Interviewer: The target is a type II toxin-antitoxin system HicB family antitoxin from Tissierellia bacterium: MKNRYIYPAIIKIVDEIYDVSFPDLNNCFTFGENLEDALDSANDVLSLCLYDMEKDDKNIPDASMLQDLNLDEDESVAWINVWMVPVRDKMENRSIKKTVTIPKWINDIGVENNLNFSQILQAAIKEKFDINTRN

The starting nanobody, numbered sequentially, is: QVQLVESGGGLVQAGGSLRLSCAASRSLGAYYVVGWYRQAPGKQRELVADITHSGSTNYADSVKGRFTIARDNAKNTAYLQMNSLKPEDTAVYYCNAQPLFRDGDQLWGQGTQVTVSS

The two are predicted to dock like this:
């Protein structure tokens, strides 16, 4: 499993928005309000596309070379470099939002004592399934 | 600029159904999470449901089993099917879209009123 990838991104400006797509990767696209935003978004989406392909054990295509790209006259190319180690770590540890309903009196106890409801919920789940504490 | 437009709200009797739509003015990035929030008078805006680009869904406890979120990426549209509606579901419903890694770049619709009568 590779830790670094470089792929060409095709950039096109439509109505002052910078559209970004990756010709080598299915459904890997984004946009930005300016070039810097578009390049930052391109890095993020490439990282996520590759993470999903790794997780699903898909064959990751080789990157196209410049001479293999069929650019329209209003398109340009940027070479996006991603480092997958921090991406994998972020995805394995990311938080998921949950909306819960609790009785007002229970909520008021938590608020009055400045409890972190997220940490309480996590601790309760770990205790229920005898999961040892980890940092 | 990119806009989200909600539709499908209205007045409905308890036990009834509504289907909300949220259309984006253009395609969003591949890793946008699209969802619905609601705000009743005097209450804070709360997440109702969201759905990732890959179809993974997340629901508030109060709506599980009654509401279903779906998205049609070809039409840049997300849907919230609301069944078995209760007066407690009365609120303004807001469509939201945000990139998975970039919390500050949220898009919001203007809201659609849902009113559930007894």
């Amino acid at each position: 499993m590779k830790n670094r990838y470089i792929y060409p991104a095709i950039i096109k400006i439509v109505d002052e928005i910078y559209d970004v797509s990756f010709p080598d990767l299915n459904n890997c696209f984004t946009f930005g309000e300016n070039l810097e935003d578009a390049l930052d978004s391109a890095n993020d989406v490439l990282s996520l596309c590759l993470y999903d392909m790794e997780k699903d054990d898909k064959n990751i295509p080789d990157a196209s070379m410049l001479q293999d790209l069929n650019l329209d006259e209003d398109e340009s190319v940027a070479w996006i470099n991603v480092w997958m180690v921090p991406v994998r770590d972020k995805m394995e540890n990311r938080s998921i939002k949950k909306t819960v309903t609790i009785p007002k009196w229970i909520n008021d106890i938590g608020v009055e004592n400045n409890l972190n409801f997220s940490q309480i919920l996590q601790a309760a789940i770990k205790e229920k399934f005898d999961i040892n504490t980890r940092n | 600029q990119v806009q989200l437009v909600e539709s499908g709200g209205g007045l409905v009797q308890a036990g009834g159904s509504l289907r909300l739509s949220c259309a984006a003015s253009r395609s969003l990035g591949a890793y946008y999470v699209v969802g619905w929030y609601r705000q009743a008078p005097g209450k804070q805006r709360e997440l109702v449901a969201d759905i990732t680009h890959s179809g993974s869904t997340n629901y508030a406890d109060s709506v599980k089993g009654r509401f279903t979120i779906a998205r049609d990426n070809a039409k840049n549209t997300a849907y919230l099917q609301m069944n078995s509606l209760k007066p407690e579901d009365t609120a303004v419903y807001y469509c939201n879209a945000q990139p998975l890694f970039r919390d500050g770049d949220q898009l919001w619709g203007q809201g659609t009123q849902v009113t559930v009568s007894s």

Designer: All structures and outcomes here are a model's predictions, plausible but unconfirmed by measurement.

Interviewer: The first step is Y31->N in CDR1. The tyrosine lies against target V45, L48, C49 and D52, hydrogen-bonding to L48 and D52. Does the swap leave predicted binding intact?

Designer: Yes, and it improves it, becoming the reference. N31 hydrogen-bonds to target T30 and still touches V45. Binder H53 gains target F29, while hydrogen bonds to target K97 and T99 disappear. The smaller residue may let the loop settle better.

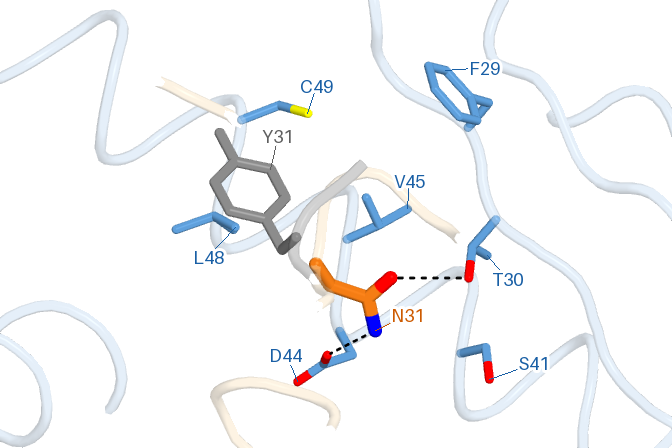
Y31->N near target T30 and V45, with the old side chain gray, the new one orange and target residues blue. Only one of the repeated predictions is pictured each time, with dashes for its possible hydrogen bonds; the text counts only contacts that most of the models share.

Interviewer: A30, in CDR1, makes a backbone-to-backbone hydrogen bond with target F29. Is A30->R a predicted downgrade?

Designer: Yes, a large one. Arginine reaches target N27 and C49 and forms a salt bridge with D52, but the backbone pairing goes, as does binder H53's contact. That pairing probably matters more than the added bridge.

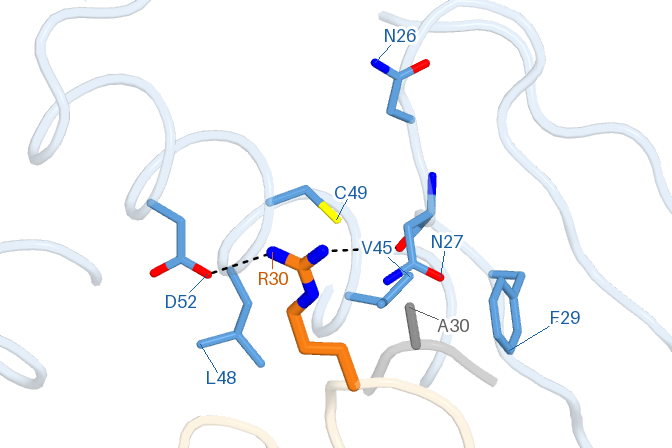
A30->R beside target N27, F29, C49 and D52.

Interviewer: G29, also in CDR1, only grazes target F29, T30 and F31. Should G29->L be avoided?

Designer: Yes, predicted binding drops sharply, and the model cannot place the binder reliably. The loop may need glycine's small size or backbone freedom.

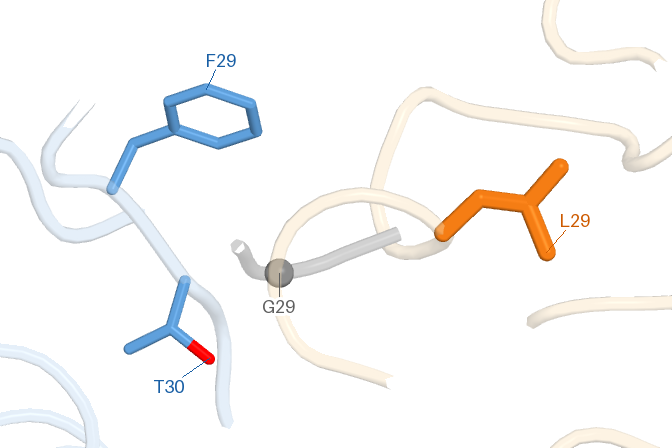
G29->L laid onto the reference's pose, near target F29 and T30.

Interviewer: Y32 in CDR1 rests on target F31. Comment on whether Y32->V favours or disfavours predicted binding.

Designer: It disfavours it. Valine makes no lasting contact, presumably too short to replace the ring against target F31. Binder F101 gains a backbone hydrogen bond to target K90, which does not compensate.

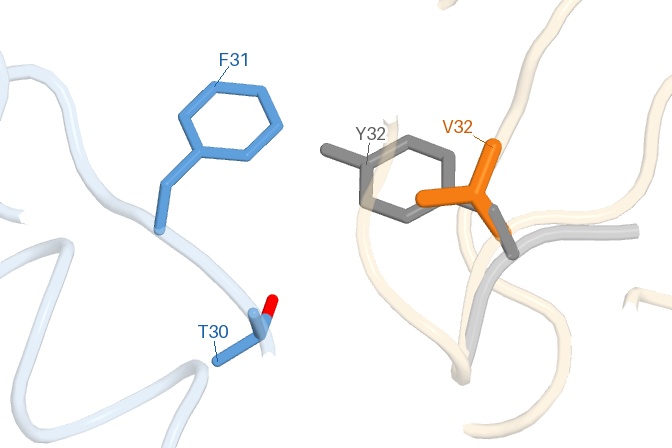
Y32->V beside target T30 and F31.

Interviewer: In CDR3, P99 just brushes target D44. Does P99->L leave binding intact in the model?

Designer: No, it impairs it. Leucine finds no stable contact, and the loss comes even though binder D105 no longer sits close to like-charged target D37. Proline may help by holding the loop's shape.

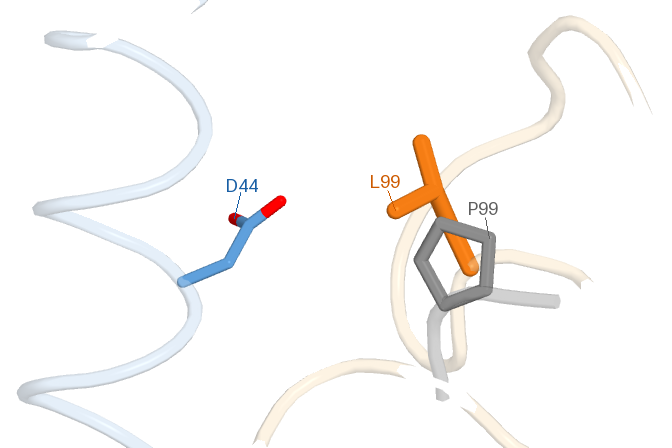
P99->L near target D44.

Interviewer: Now L28->F with R102->L. L28, in CDR1, leans on target F31. R102, in CDR3, forms a salt bridge with target D37, hydrogen-bonds to S41 and touches D44. Should we expect a downgrade?

Designer: Yes, a downgrade is predicted. F28 only skims target F29 and F31, and L102 keeps just the D44 contact. Weaker packing, lost polar bonds or both could be responsible.

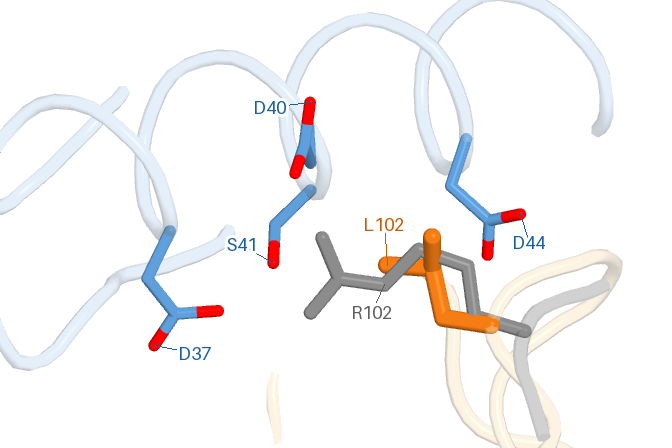
R102->L among target D37, D40, S41 and D44.

Interviewer: Next, N31->K with R102->H. N31 contacts target T30 and V45, and R102 still engages target D37, S41 and D44. Should this pair be avoided?

Designer: Yes, modelled binding falls steeply, with no dependable placement of the binder. Lysine may fit poorly, or the mostly uncharged histidine may serve the acidic patch badly, but the effects cannot be separated.

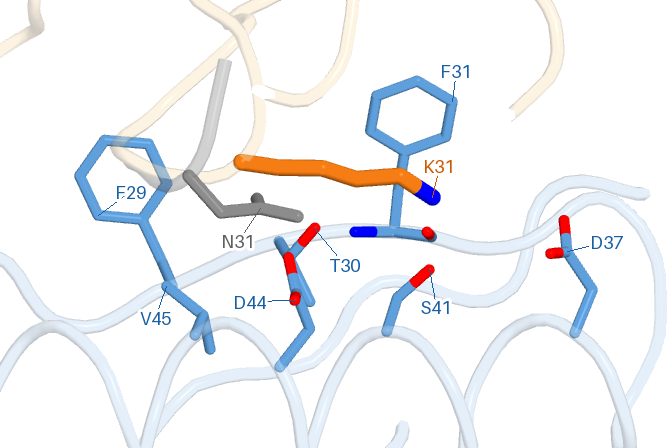
N31->K laid onto the reference's pose, near target T30, S41, D44 and V45.

Interviewer: Does R102->K alone, at that same patch of target D37, S41 and D44, favour or disfavour binding?

Designer: In the prediction it does neither, so the reference stays. Lysine keeps the salt bridge to target D37, lies along D40, S41 and D44, and bonds to D44 through its backbone. Another long, positive side chain apparently serves equally well.

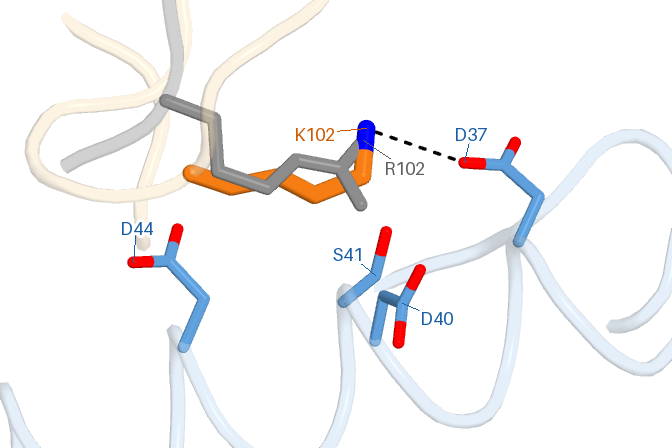
R102->K among target D37, D40, S41 and D44.

Interviewer: H53, in CDR2, sits against target F29. Does H53->N leave predicted binding intact?

Designer: Yes, essentially untouched, and the swap is not kept. Asparagine only grazes target N27, so the histidine's contact seems to contribute little.

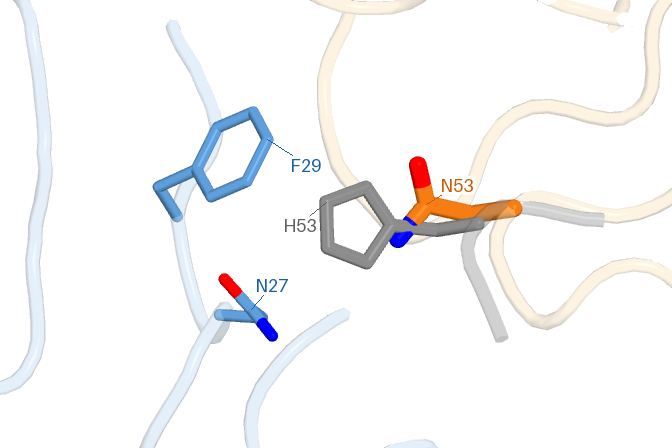
H53->N near target N27 and F29.

Interviewer: L100, in CDR3, contacts target L48 and M91. Would the model count L100->F as a downgrade?

Designer: No, an upgrade, and it becomes the reference. Phenylalanine keeps both contacts and reaches target R94. Binder F101 adds target S47 and a backbone hydrogen bond to D44, while binder Q1 meets target I17. The larger ring likely covers this hydrophobic helical surface more fully.

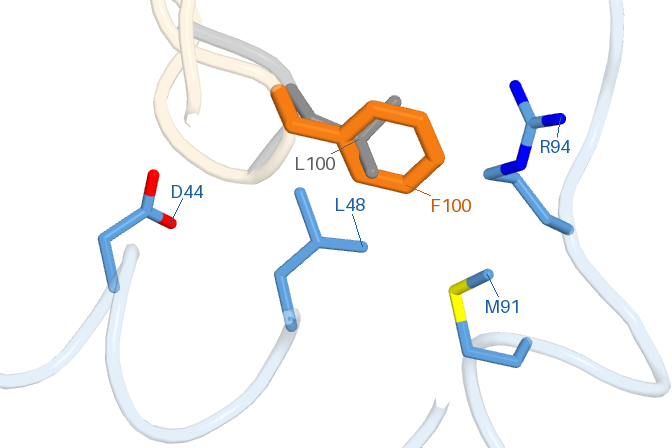
L100->F beside target L48, M91 and R94.

Interviewer: A30 touches target F29 and pairs with its backbone. Should A30->P be avoided?

Designer: Yes, predicted binding drops. Proline touches target F29 and V45, but the backbone bond and binder H53's contact vanish. Proline has no amide hydrogen to donate, and as with arginine, losing the pairing probably does the damage.

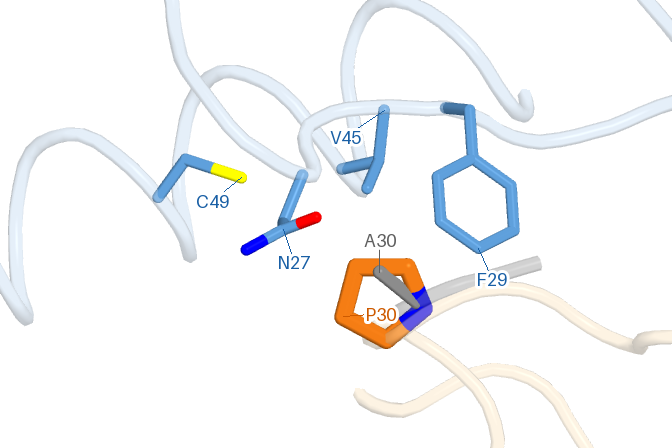
A30->P beside target F29 and V45.

Interviewer: Comment on how G29->W affects predicted binding, given glycine's faint contact with target F29, T30 and F31.

Designer: It strongly disfavours it, and no trustworthy binding position emerges. As with leucine, a bulky side chain seems incompatible with the way this loop meets the target strand.

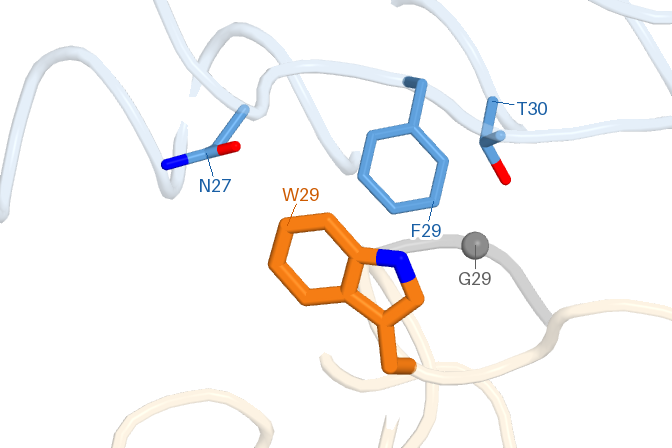
G29->W laid onto the reference's pose, near target N27, F29 and T30.

Interviewer: Take G29->L together with A30->V, replacing the glycine that skirts that strand and the alanine paired with target F29. Does modelled binding stay intact?

Designer: No, it is badly impaired. L29 rests on target F31, V30 on target F29 and V45, and binder R26 and H53 find target V14 and L48 respectively. However, the backbone pairing is lost, along with hydrogen bonds from binder N31 and F101 to target D44. Leucine was damaging alone, so valine's share is unclear.

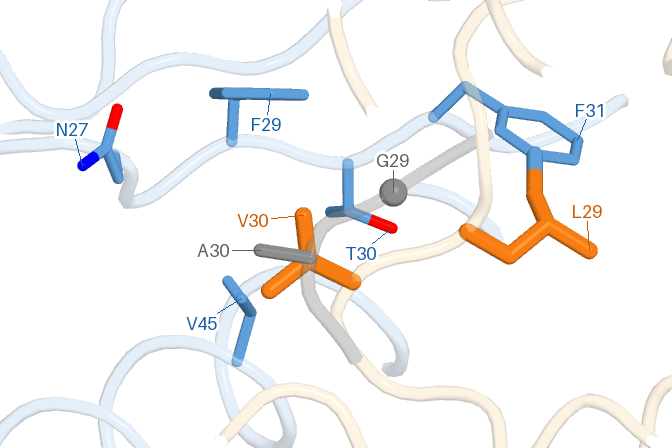
G29->L and A30->V beside target F29, T30, F31 and V45.

Interviewer: Now R102->K with D105->H, both in CDR3. R102 bridges to target D37 and contacts D40 and S41, while D105 sits near that same negative D37. Is this a predicted downgrade?

Designer: No, an upgrade, and both swaps enter the reference. The binder shifts position. H105 lies against target E33 and D37, with a backbone hydrogen bond to D37, while K102 makes only a backbone bond to target D44. Binder V2, N31 and P99 gain contacts with target E33, S41 and D44 respectively, and binder Q1 and H53 lose theirs. Relieving charge repulsion is a plausible reason. Lysine alone was neutral on an earlier reference, which points toward histidine without isolating it.

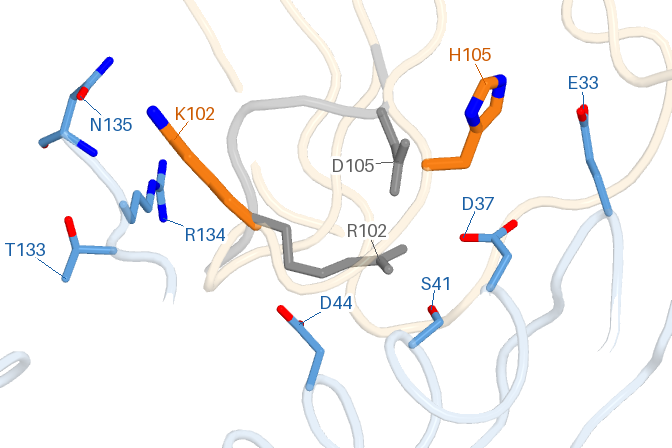
R102->K and D105->H near target E33, D37, S41 and D44.

Interviewer: With H105 against target E33 and D37, should H105->N be avoided?

Designer: Yes, computed binding drops. Asparagine hydrogen-bonds to target D37 but loses the packing, and binder D103 loses its backbone bonds to target S41 and D44. Merely removing the negative charge seems to fall short of what the histidine ring offers.

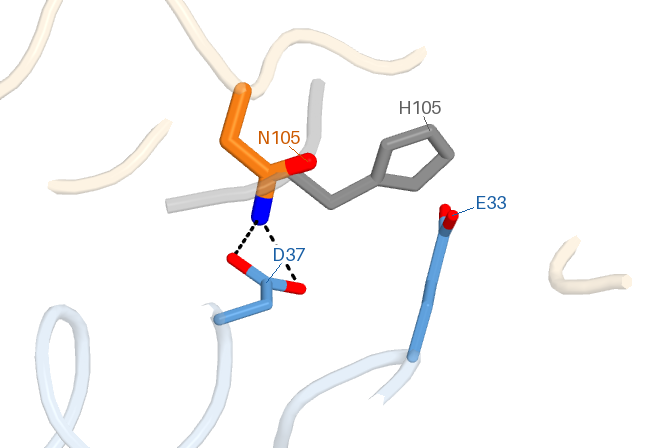
H105->N beside target E33 and D37.

Interviewer: Consider F101->M with K102->Y. Both old residues bond to target D44 through their backbones, and F101 also nestles against target D44, S47, L48, V87, K90 and M91. Does the pair favour or disfavour predicted binding?

Designer: It strongly disfavours it, and the binder shifts. M101 gains target P86 but gives up S47, L48 and M91. Y102 hydrogen-bonds to target D37 and lies along D40, S41 and D44. Binder F100 picks up target K90, but binder V2's bond to target E33, P99's contact and D103's pairing with target S41 disappear. Losing the phenylalanine's packing could explain it, though the tyrosine may contribute too.

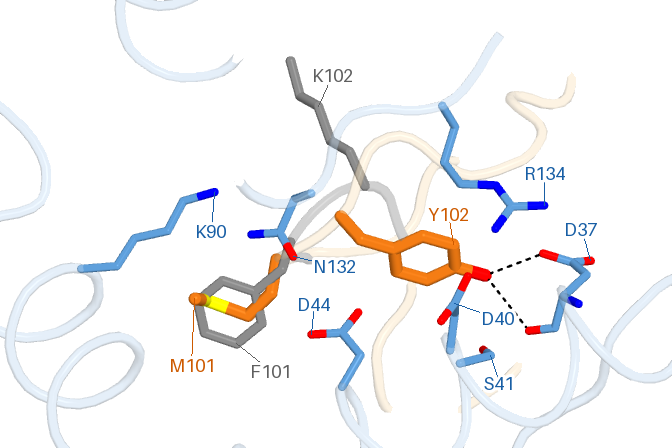
F101->M and K102->Y near target D37, D44 and K90, with the old binder laid onto the new pose.

Interviewer: Which design comes out best overall?

Designer: The one carrying Y31->N, L100->F, R102->K and D105->H. It is predicted to bind far better than the start, with a confidently modelled interface.

Its sequence is: QVQLVESGGGLVQAGGSLRLSCAASRSLGANYVVGWYRQAPGKQRELVADITHSGSTNYADSVKGRFTIARDNAKNTAYLQMNSLKPEDTAVYYCNAQPFFKDGHQLWGQGTQVTVSS

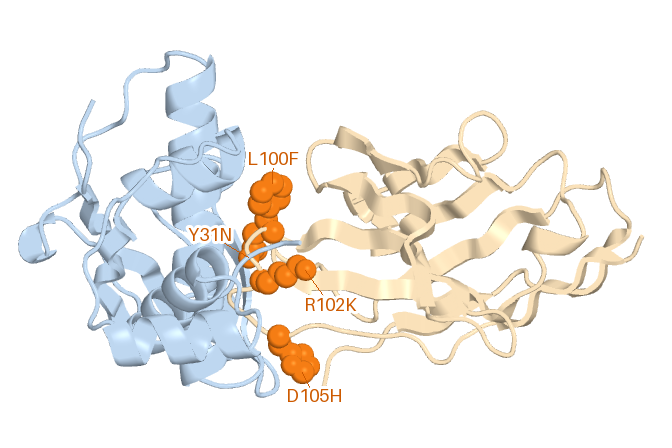
The whole final complex, with the target pale blue, the binder pale orange and side chains that differ from the start as orange spheres.

Interviewer: What does this target want from a binder?

Designer: The predictions favour a CDR1 fitted closely to the target strand. That means glycine at 29, alanine at 30 pairing with the backbone of target F29, and a small polar asparagine at 31 bonding to target T30, S41 and D44. Binder L28 and Y32 cover target F31, and binder R26 and D50 form salt bridges with target D19 and R134, though those bridges are never probed by a swap.

In CDR3, they favour proline at 99 and phenylalanines at 100 and 101 against target L48 and M91, with the backbone from 100 to 103 bonding to target D44. Arginine or lysine suits 102, and histidine suits 105, beside acidic target E33 and D37.

They argue against bulk at 29, anything that breaks the backbone pairing at 30, shrinking Y32 to valine and, more tentatively, a negative charge at 105.